Minibinder edits against an Immunity protein 63 domain

The binder covered a largely helical surface of an Immunity protein 63 domain-containing protein from Enterobacteriaceae, where aliphatic and tyrosine side chains lay among several charged ones. The minibinder, 69 residues long, met this surface with two helices. All structures here were modeled, and every binding outcome is a prediction drawn from them, not a measurement.

Target sequence: MLTNINDLQKQVDMLVAKIDFPAQSIILHTSPVGDGTPYISFENGKYNYICSERGYEFSRKVTSSIDELLYWIIYDFVHAVAVDYETL

Starting design: SEKDRRRKRQIRILRIKLALFQSLGKQAQEEYDKTPPGSKEGIFLLRRVNVFAKEIADTKGRIAELEAM

Here is the predicted structure of the unmutated complex.
Amino acid sequence: MLTNINDLQKQVDMLVAKIDFPAQSIILHTSPVGDGTPYISFENGKYNYICSERGYEFSRKVTSSIDELLYWIIYDFVHAVAVDYETL
Amino acid sequence: SEKDRRRKRQIRILRIKLALFQSLGKQAQEEYDKTPPGSKEGIFLLRRVNVFAKEIADTKGRIAELEAM
């Protein structure tokens, strides 16, 4: 579990570093943040990408593919950067 | 109008997303081009190239829809 998340964090860092926008890092969470920020768990051979707010889970995406999980993380990052950049 | 301002803001956000996906796609393509034919690394990178190509196409399509309104 932790080894897989550390490996995933390294891959995220490498992809983000290749973007020609101001560099920002993504911190992957493995426990609920509670403000809608996604967190990751690994259960029964599957990765869960979970969004919750004040203890209420409102989104859960499940995959056995670490590449698909990586894509969800990058997609959310691209959206957040685009929104931040447009606001400036 | 308020609808028009929201539509224009959406287009601006999508154009930034498009540039980001294009940058990611270009980097994935460059890494793929360095791999030996049929290599395991190449197969993996080609999937990534295809994912970003799809996002680029989808984003362009969304922009075109909003611009036609």
């Amino acid at each position: 579990m932790l080894t897989n998340i550390n490996d995933l964090q390294k891959q995220v860092d490498m992809l983000v570093a290749k973007i020609d926008f101001p560099a920002q890092s993504i911190i992957l969470h493995t426990s609920p943040v509670g403000d809608g920020t996604p967190y990751i768990s690994f259960e029964n051979g599957k990765y869960n990408y979970i969004c919750s707010e004040r203890g209420y889970e409102f989104s859960r995406k499940v995959t056995s593919s670490i590449d698909e999980l990586l894509y969800w993380i990058i997609y959310d990052f691209v959206h957040a950067v685009a929104v931040d950049y447009e606001t400036l | 109008s308020e609808k028009d301002r929201r539509r224009k803001r959406q287009i601006r956000i999508l154009r930034i997303k498009l540039a980001l996906f294009q940058s990611l796609g270009k980097q994935a393509q460059e890494e793929y081009d360095k791999t030996p034919p049929g290599s395991k690394e190449g197969i993996f990178l080609l999937r990534r190239v295809n994912v970003f190509a799809k996002e680029i196409a989808d984003t362009k399509g969304r922009i075109a829809e909003l611009e036609a309104m």

1. I16H and E55I were made together. On helix 1, binder Ile16 had touched target Ala82, Tyr85 and Glu86; on helix 2, Glu55 had hydrogen-bonded to target Tyr71 and touched Tyr75. Predicted affinity was greatly diminished versus the starting design. His16 kept the same neighbors, but Ile55 lost Tyr71, and binder Arg9 lost its salt bridge to target Glu86. Either edit could have been responsible.

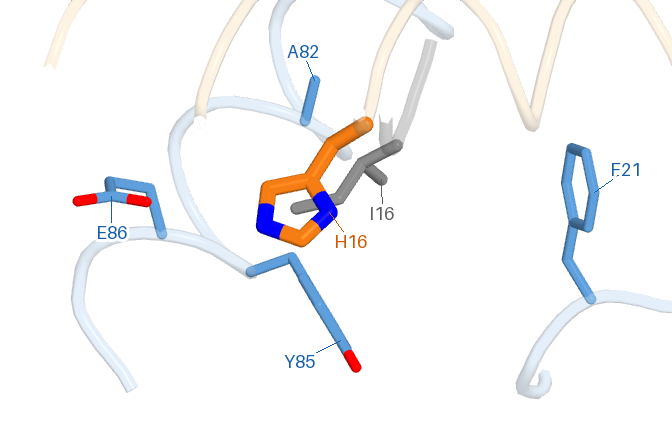
I16H, with the old side chain gray, the new one orange, and target Phe21, Ala82, Tyr85 and Glu86 blue. Each close-up shows one of several predicted models, with close polar atoms joined by dashes; the description keeps to bonds found in a majority of the models.

2. I13T changed a helix 1 isoleucine that lay against target Val83 and Glu86. In summary, the prediction was a large setback. Thr13 touched target Ala82 instead, and binder Arg12 lost its salt bridge to Glu86. The smaller, more polar threonine probably covered Val83 less well.

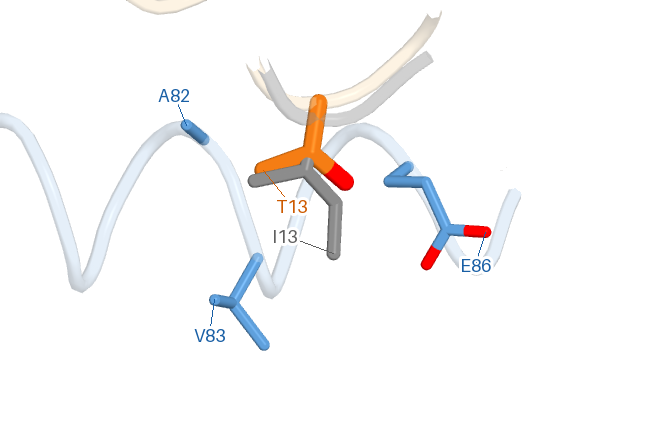
I13T beside target Ala82, Val83 and Glu86.

3. L20K replaced a helix 1 leucine resting on target Val78 and Val81. Predicted affinity was classed as severely compromised. The variant could not be placed reliably on the target, perhaps because burying a charge against two valines is costly.

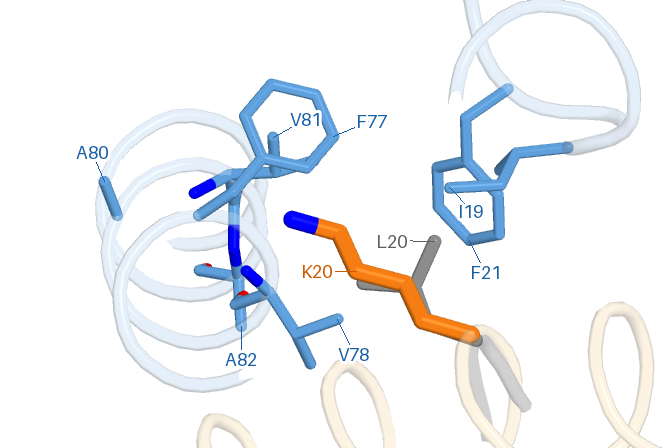
L20K overlaid on the earlier design's pose, near target Ile19, Val78 and Val81.

4. R9I and E55D changed helix 1's Arg9, salt-bridged to target Glu86, and helix 2's Glu55, which met target Tyr71 and Tyr75. In this binder, the pair sharply reduced predicted binding. The binding geometry was left uncertain. Isoleucine cannot form a salt bridge and aspartate has less reach than glutamate, so both may have contributed.

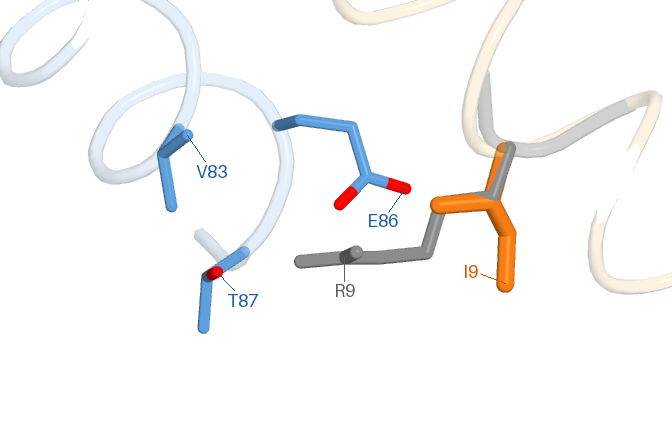
R9I overlaid on the earlier design's pose, with target Val83, Glu86 and Thr87.

5. F21L changed binder Phe21, which leaned from helix 1 onto target Tyr75 and Val78. The binder bearing it was predicted to underperform the starting design by far. No dependable placement emerged; leucine may have filled this space less well than the broad ring.

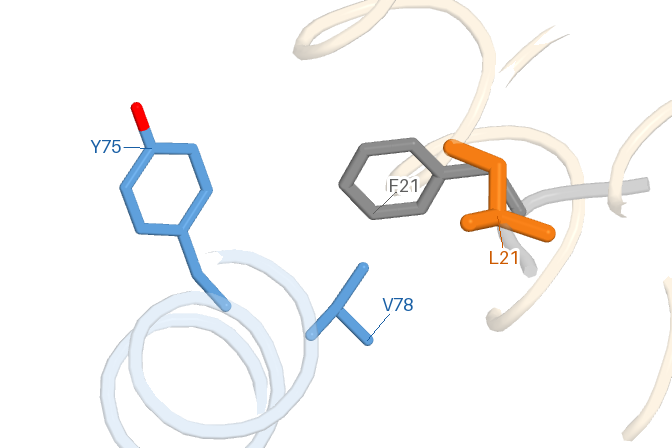
Binder edit F21L with target Tyr75 and Val78.

6. V51I enlarged a helix 2 valine touching target Tyr71. Given this edit, the variant was expected to roughly equal the starting design in binding. Ile51 still touched Tyr71, and its extra carbon apparently added little. None of the edits up to this point was kept.

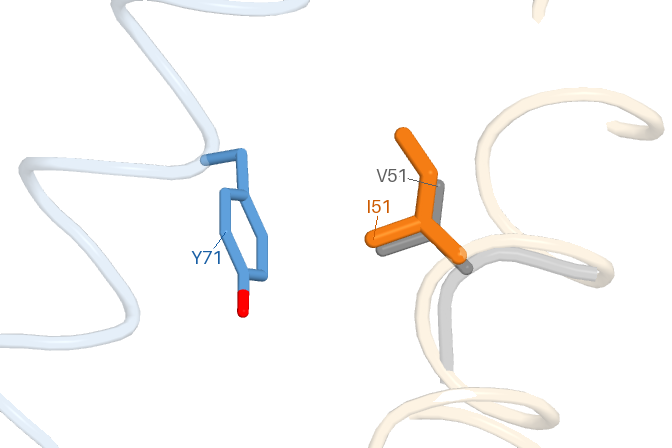
V51I next to target Tyr71.

7. L20I and E55L changed binder Leu20, which touched target Val78 and Val81, and Glu55, which met target Tyr71 and Tyr75. Predicted affinity improved greatly over the starting design, and both edits were carried forward. Ile20 touched target Ile19 and Val78, while Leu55 lay against Tyr71, Ile74 and Tyr75. Binder Phe21, Leu24 and Phe44 gained contacts with target Ile74, Lys18 and Gln11, respectively. Nonpolar packing at position 55 may have outweighed the lost hydrogen bond, though neither edit was tested alone.

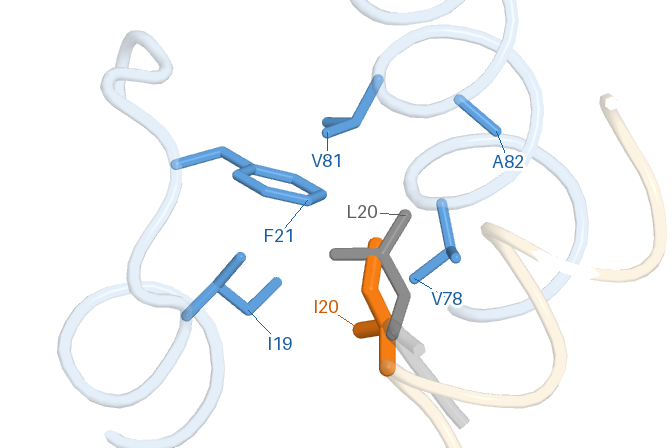
L20I among target Ile19, Phe21, Val78, Val81 and Ala82.

8. K17D changed a helix 1 lysine that hydrogen-bonded to target His79 and ran along Tyr75, Val78 and Ala82. The computed result was a setback against the best design so far. Asp17 kept only His79, hydrogen bond included, suggesting that the lysine's long carbon chain had supplied useful packing. The charge reversal may also have mattered.

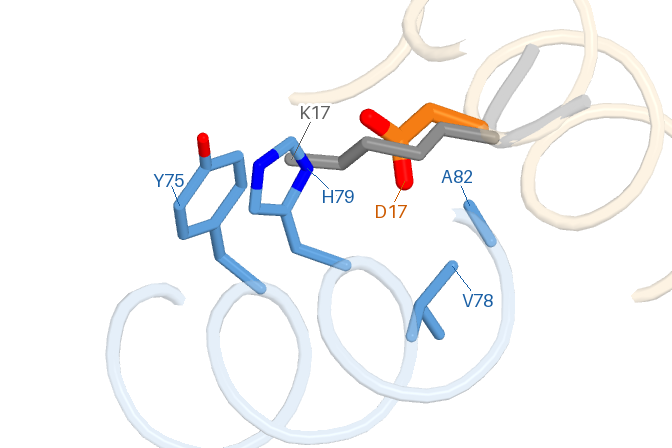
K17D with target Tyr75, Val78, His79 and Ala82.

9. E31A replaced a helix 1 glutamate salt-bridged to target Lys18. Predicted affinity was classed as essentially unaltered, and the edit was not kept. Ala31 made no consistent contact with the target. The salt bridge was probably worth little, as is common where water competes for the charges.

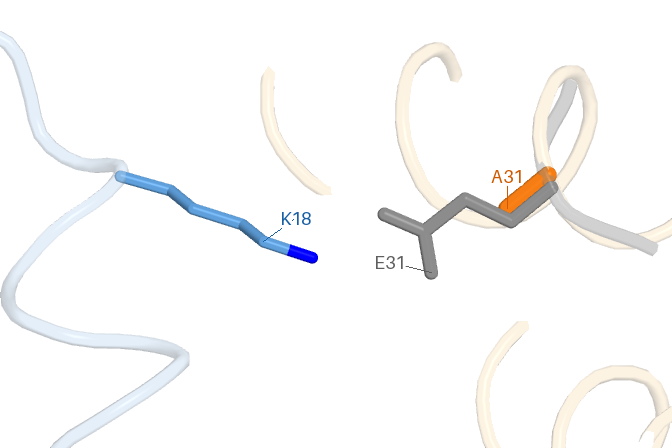
E31A with target Lys18.

10. K54F changed a helix 2 lysine lying against target Tyr71. In this binder, the edit strongly reduced modeled binding. Phe54 found no lasting partner, and binder Phe21, Arg48 and Val51 lost contact with target Ile74, Leu70 and Asp67, respectively. The rigid ring may have been unable to follow the lysine's path, shifting the binder.

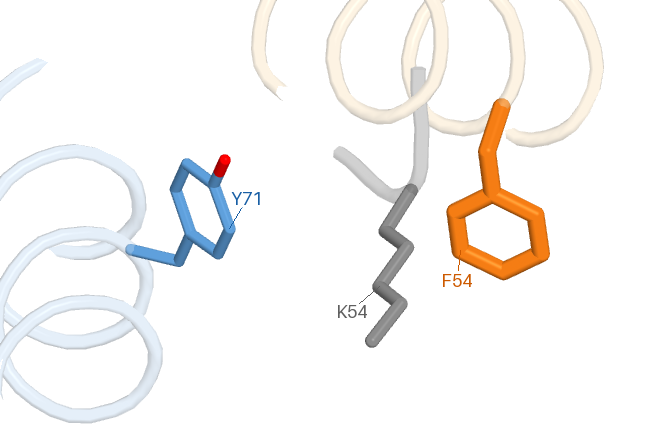
K54F with target Tyr71.

11. F21I and Q27E changed two helix 1 residues: Phe21, against target Ile74 and Val78, and Gln27, against target Lys18. The binder bearing both was predicted to underperform the best design so far. Ile21 only grazed Val78, and Glu27 hardly reached Lys18 despite their opposite charges. Loss of the ring would agree with variant 5, but the two effects were not separated.

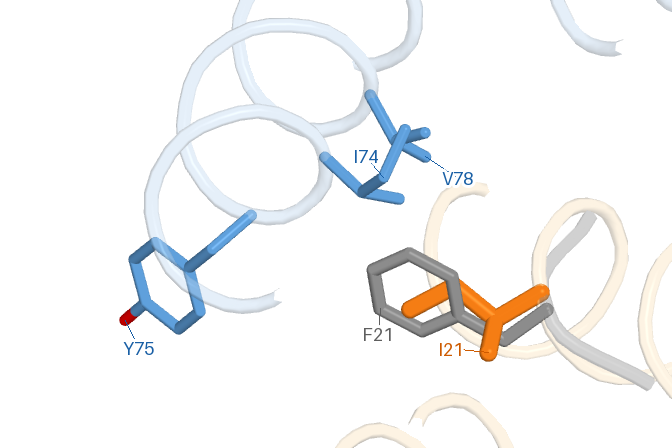
Binder edit F21I with target Ile74, Tyr75 and Val78.

12. F44A and K54R changed helix 2 residues that touched target Gln11 and Tyr71, respectively. Given these edits, the variant was expected to fall far short of the best design so far. Arg54 kept Tyr71 and added a salt bridge to target Glu68, but Ala44 had no stable contact and binder Arg48 left target Leu70. Lost packing may have outweighed the new charge pair, with either edit possibly to blame.

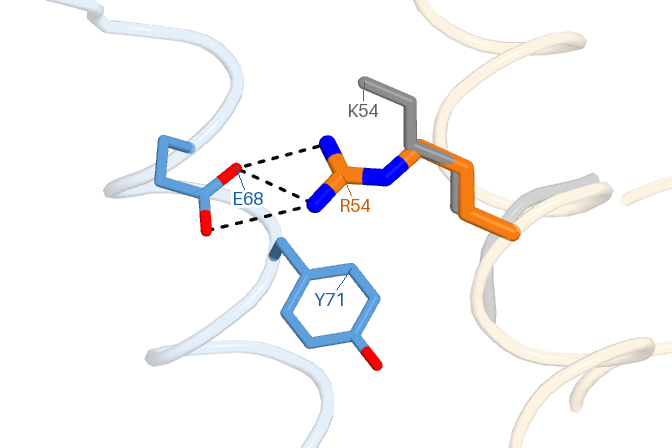
K54R beside target Glu68 and Tyr71.

13. R48F replaced a helix 2 arginine that hydrogen-bonded to target Gln11 and touched Leu15 and Leu70. Predicted affinity improved over the best design so far, and the edit was carried forward. Phe48 sat against target Leu15, Leu70 and Ile74, a nonpolar patch that likely suited a ring better than a charge. Helix 1 traded contacts too: for example, binder Lys17 gained a hydrogen bond to target Tyr75, while Ile20 lost target Ile19.

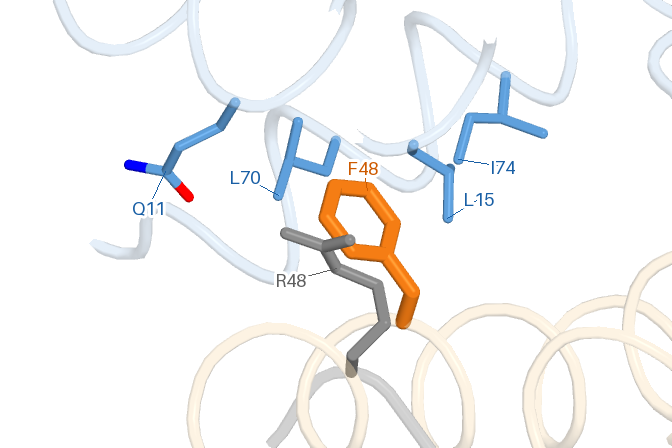
R48F among target Gln11, Leu15, Leu70 and Ile74.

14. R47K and L55R both lay on helix 2. Arg47 had salt-bridged to target Asp67, hydrogen-bonded to Gln11 and touched Ile66 and Leu70; Leu55 had covered target Tyr71, Ile74 and Tyr75. The prediction amounted to a large setback. Lys47 kept the polar links but lost Ile66 and Leu70. Arg55 hydrogen-bonded to Tyr71 but lost Ile74, and binder Phe52 left target Leu15 and Ile74. For the pair, added hydrogen bonding apparently did not repay the lost nonpolar contact.

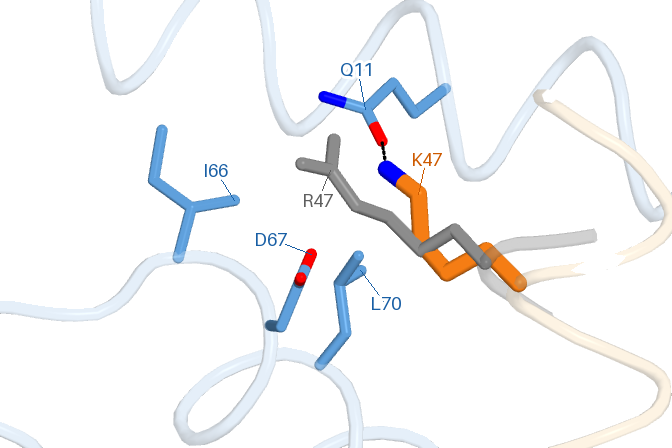
R47K with target Gln11, Ile66, Asp67 and Leu70.

15. L45K changed a helix 2 leucine in light contact with target Lys18. Predicted affinity was classed as compromised. Lys45 brushed target Gln11 and Met14, while binder Gln27 lost its contacts with target Ile19 and Asp20. The faint local contacts explained little, so the effect may have been indirect.

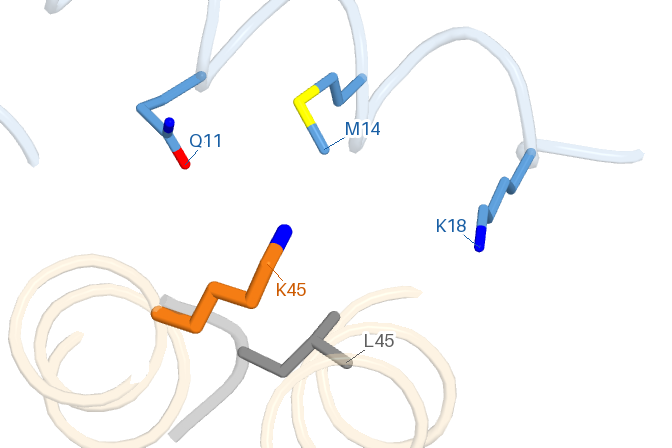
L45K near target Gln11, Met14 and Lys18.

16. L55F changed the helix 2 leucine lying on target Tyr71, Ile74 and Tyr75. In this binder, the edit greatly reduced predicted binding. Phe55 kept those neighbors, but binder Glu41, Arg47 and Val51 lost packing against target Lys18, Ile66 and Leu70, respectively. The larger ring may have nudged helix 2 away from the surface.

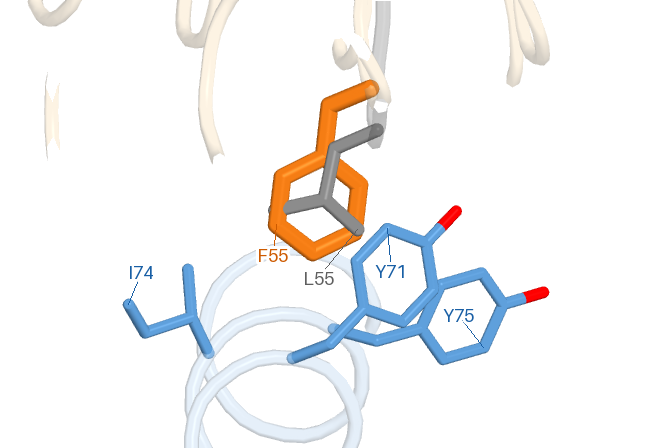
L55F with target Tyr71, Ile74 and Tyr75.

17. V51A shortened the helix 2 valine, which by then touched target Asp67, Leu70 and Tyr71. The binder bearing it was predicted to perform like the best design so far, and valine stayed. Ala51 only skimmed target Tyr71 and Ile74. Among other shifts, binder Phe48 reached target Gln11 and Val12 while Phe44 lost Leu15, so gains and losses may have balanced.

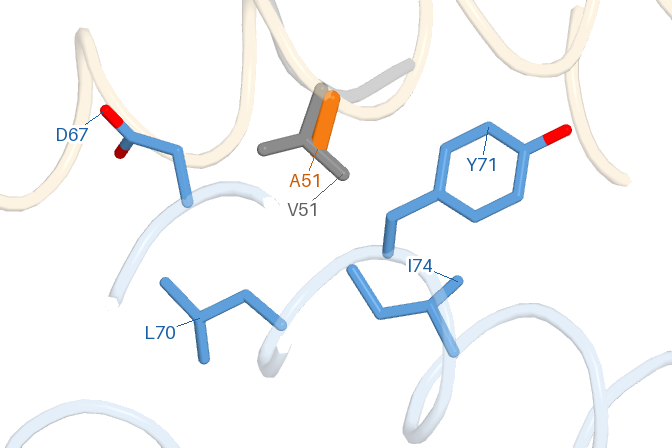
V51A near target Asp67, Leu70, Tyr71 and Ile74.

18. I16W changed the helix 1 isoleucine against target Ala82, Tyr85 and Glu86. Given this edit, the variant was expected to bind about as well as the best design so far, and it was not adopted. Trp16 kept the same partners, suggesting room for bulk. Binder Lys17 added packing with target Tyr75, and Ile20 with Val81 and Tyr85, without evident benefit.

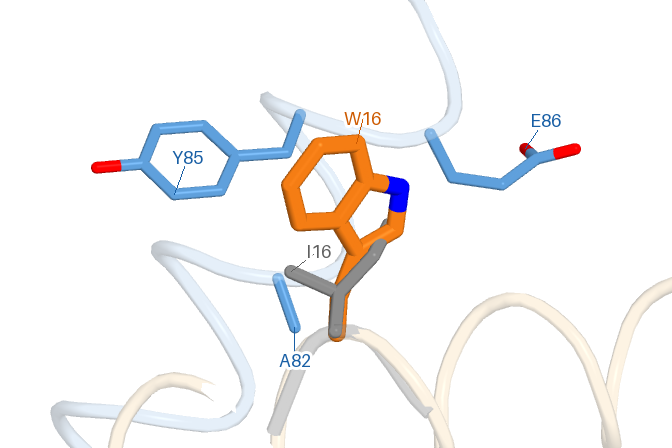
I16W beside target Ala82, Tyr85 and Glu86.

19. Q27N shortened a helix 1 glutamine that touched target Ile19 and Asp20 and hydrogen-bonded to the latter's backbone. In summary, the predicted change was neutral, and glutamine stayed. Asn27 kept only Ile19, implying that the backbone hydrogen bond contributed little.

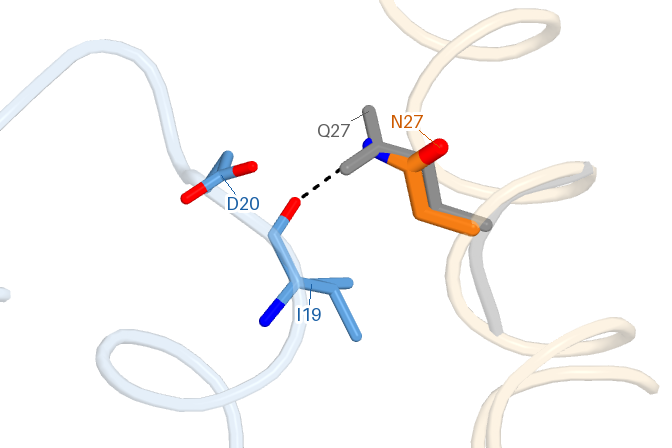
Q27N with target Ile19 and Asp20.

The best design overall was variant 13, which carried L20I, R48F and E55L. It was predicted to bind far better than the starting design, and its interface was modeled with confidence.

Final design: SEKDRRRKRQIRILRIKLAIFQSLGKQAQEEYDKTPPGSKEGIFLLRFVNVFAKLIADTKGRIAELEAM

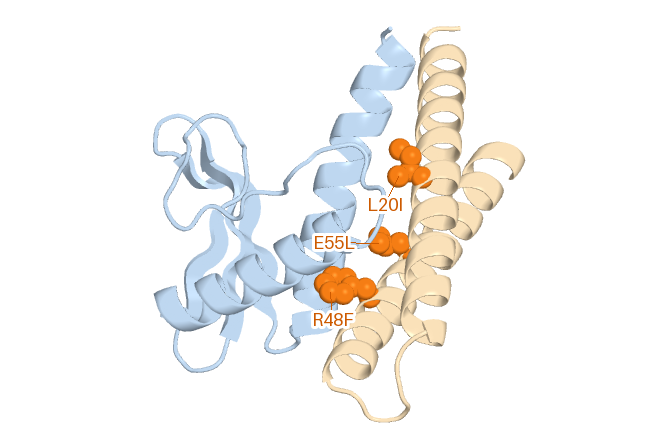
The final complex, with the target pale blue, the binder pale orange, and the side chains from L20I, R48F and E55L as orange spheres.

The predictions favored well-fitted nonpolar side chains over target Leu15, Leu70, Tyr71, Ile74, Tyr75 and Val78. In the binder, that meant phenylalanine at 48 and 21, with leucine at 55 and isoleucine at 20, the last two supported as a pair. They also favored keeping binder Ile13 against target Val83, and the long lysine chains at 17 and 54 beside target His79 and Tyr71. Binder Arg9, Phe44 and Arg47 seemed worth retaining, although each was changed only alongside another edit. Binder positions 16, 27, 31 and 51 tolerated the single edits tried.

The predictions disfavored lysine at binder positions 20 and 45, shorter side chains at 13, 17 and 21, and phenylalanine at 54 and 55. Hydrophobic bulk alone was therefore not enough, and variants that gained a salt bridge or hydrogen bond at the expense of packing fared poorly. The favored side chains covered their own patch of the target while leaving both helices seated.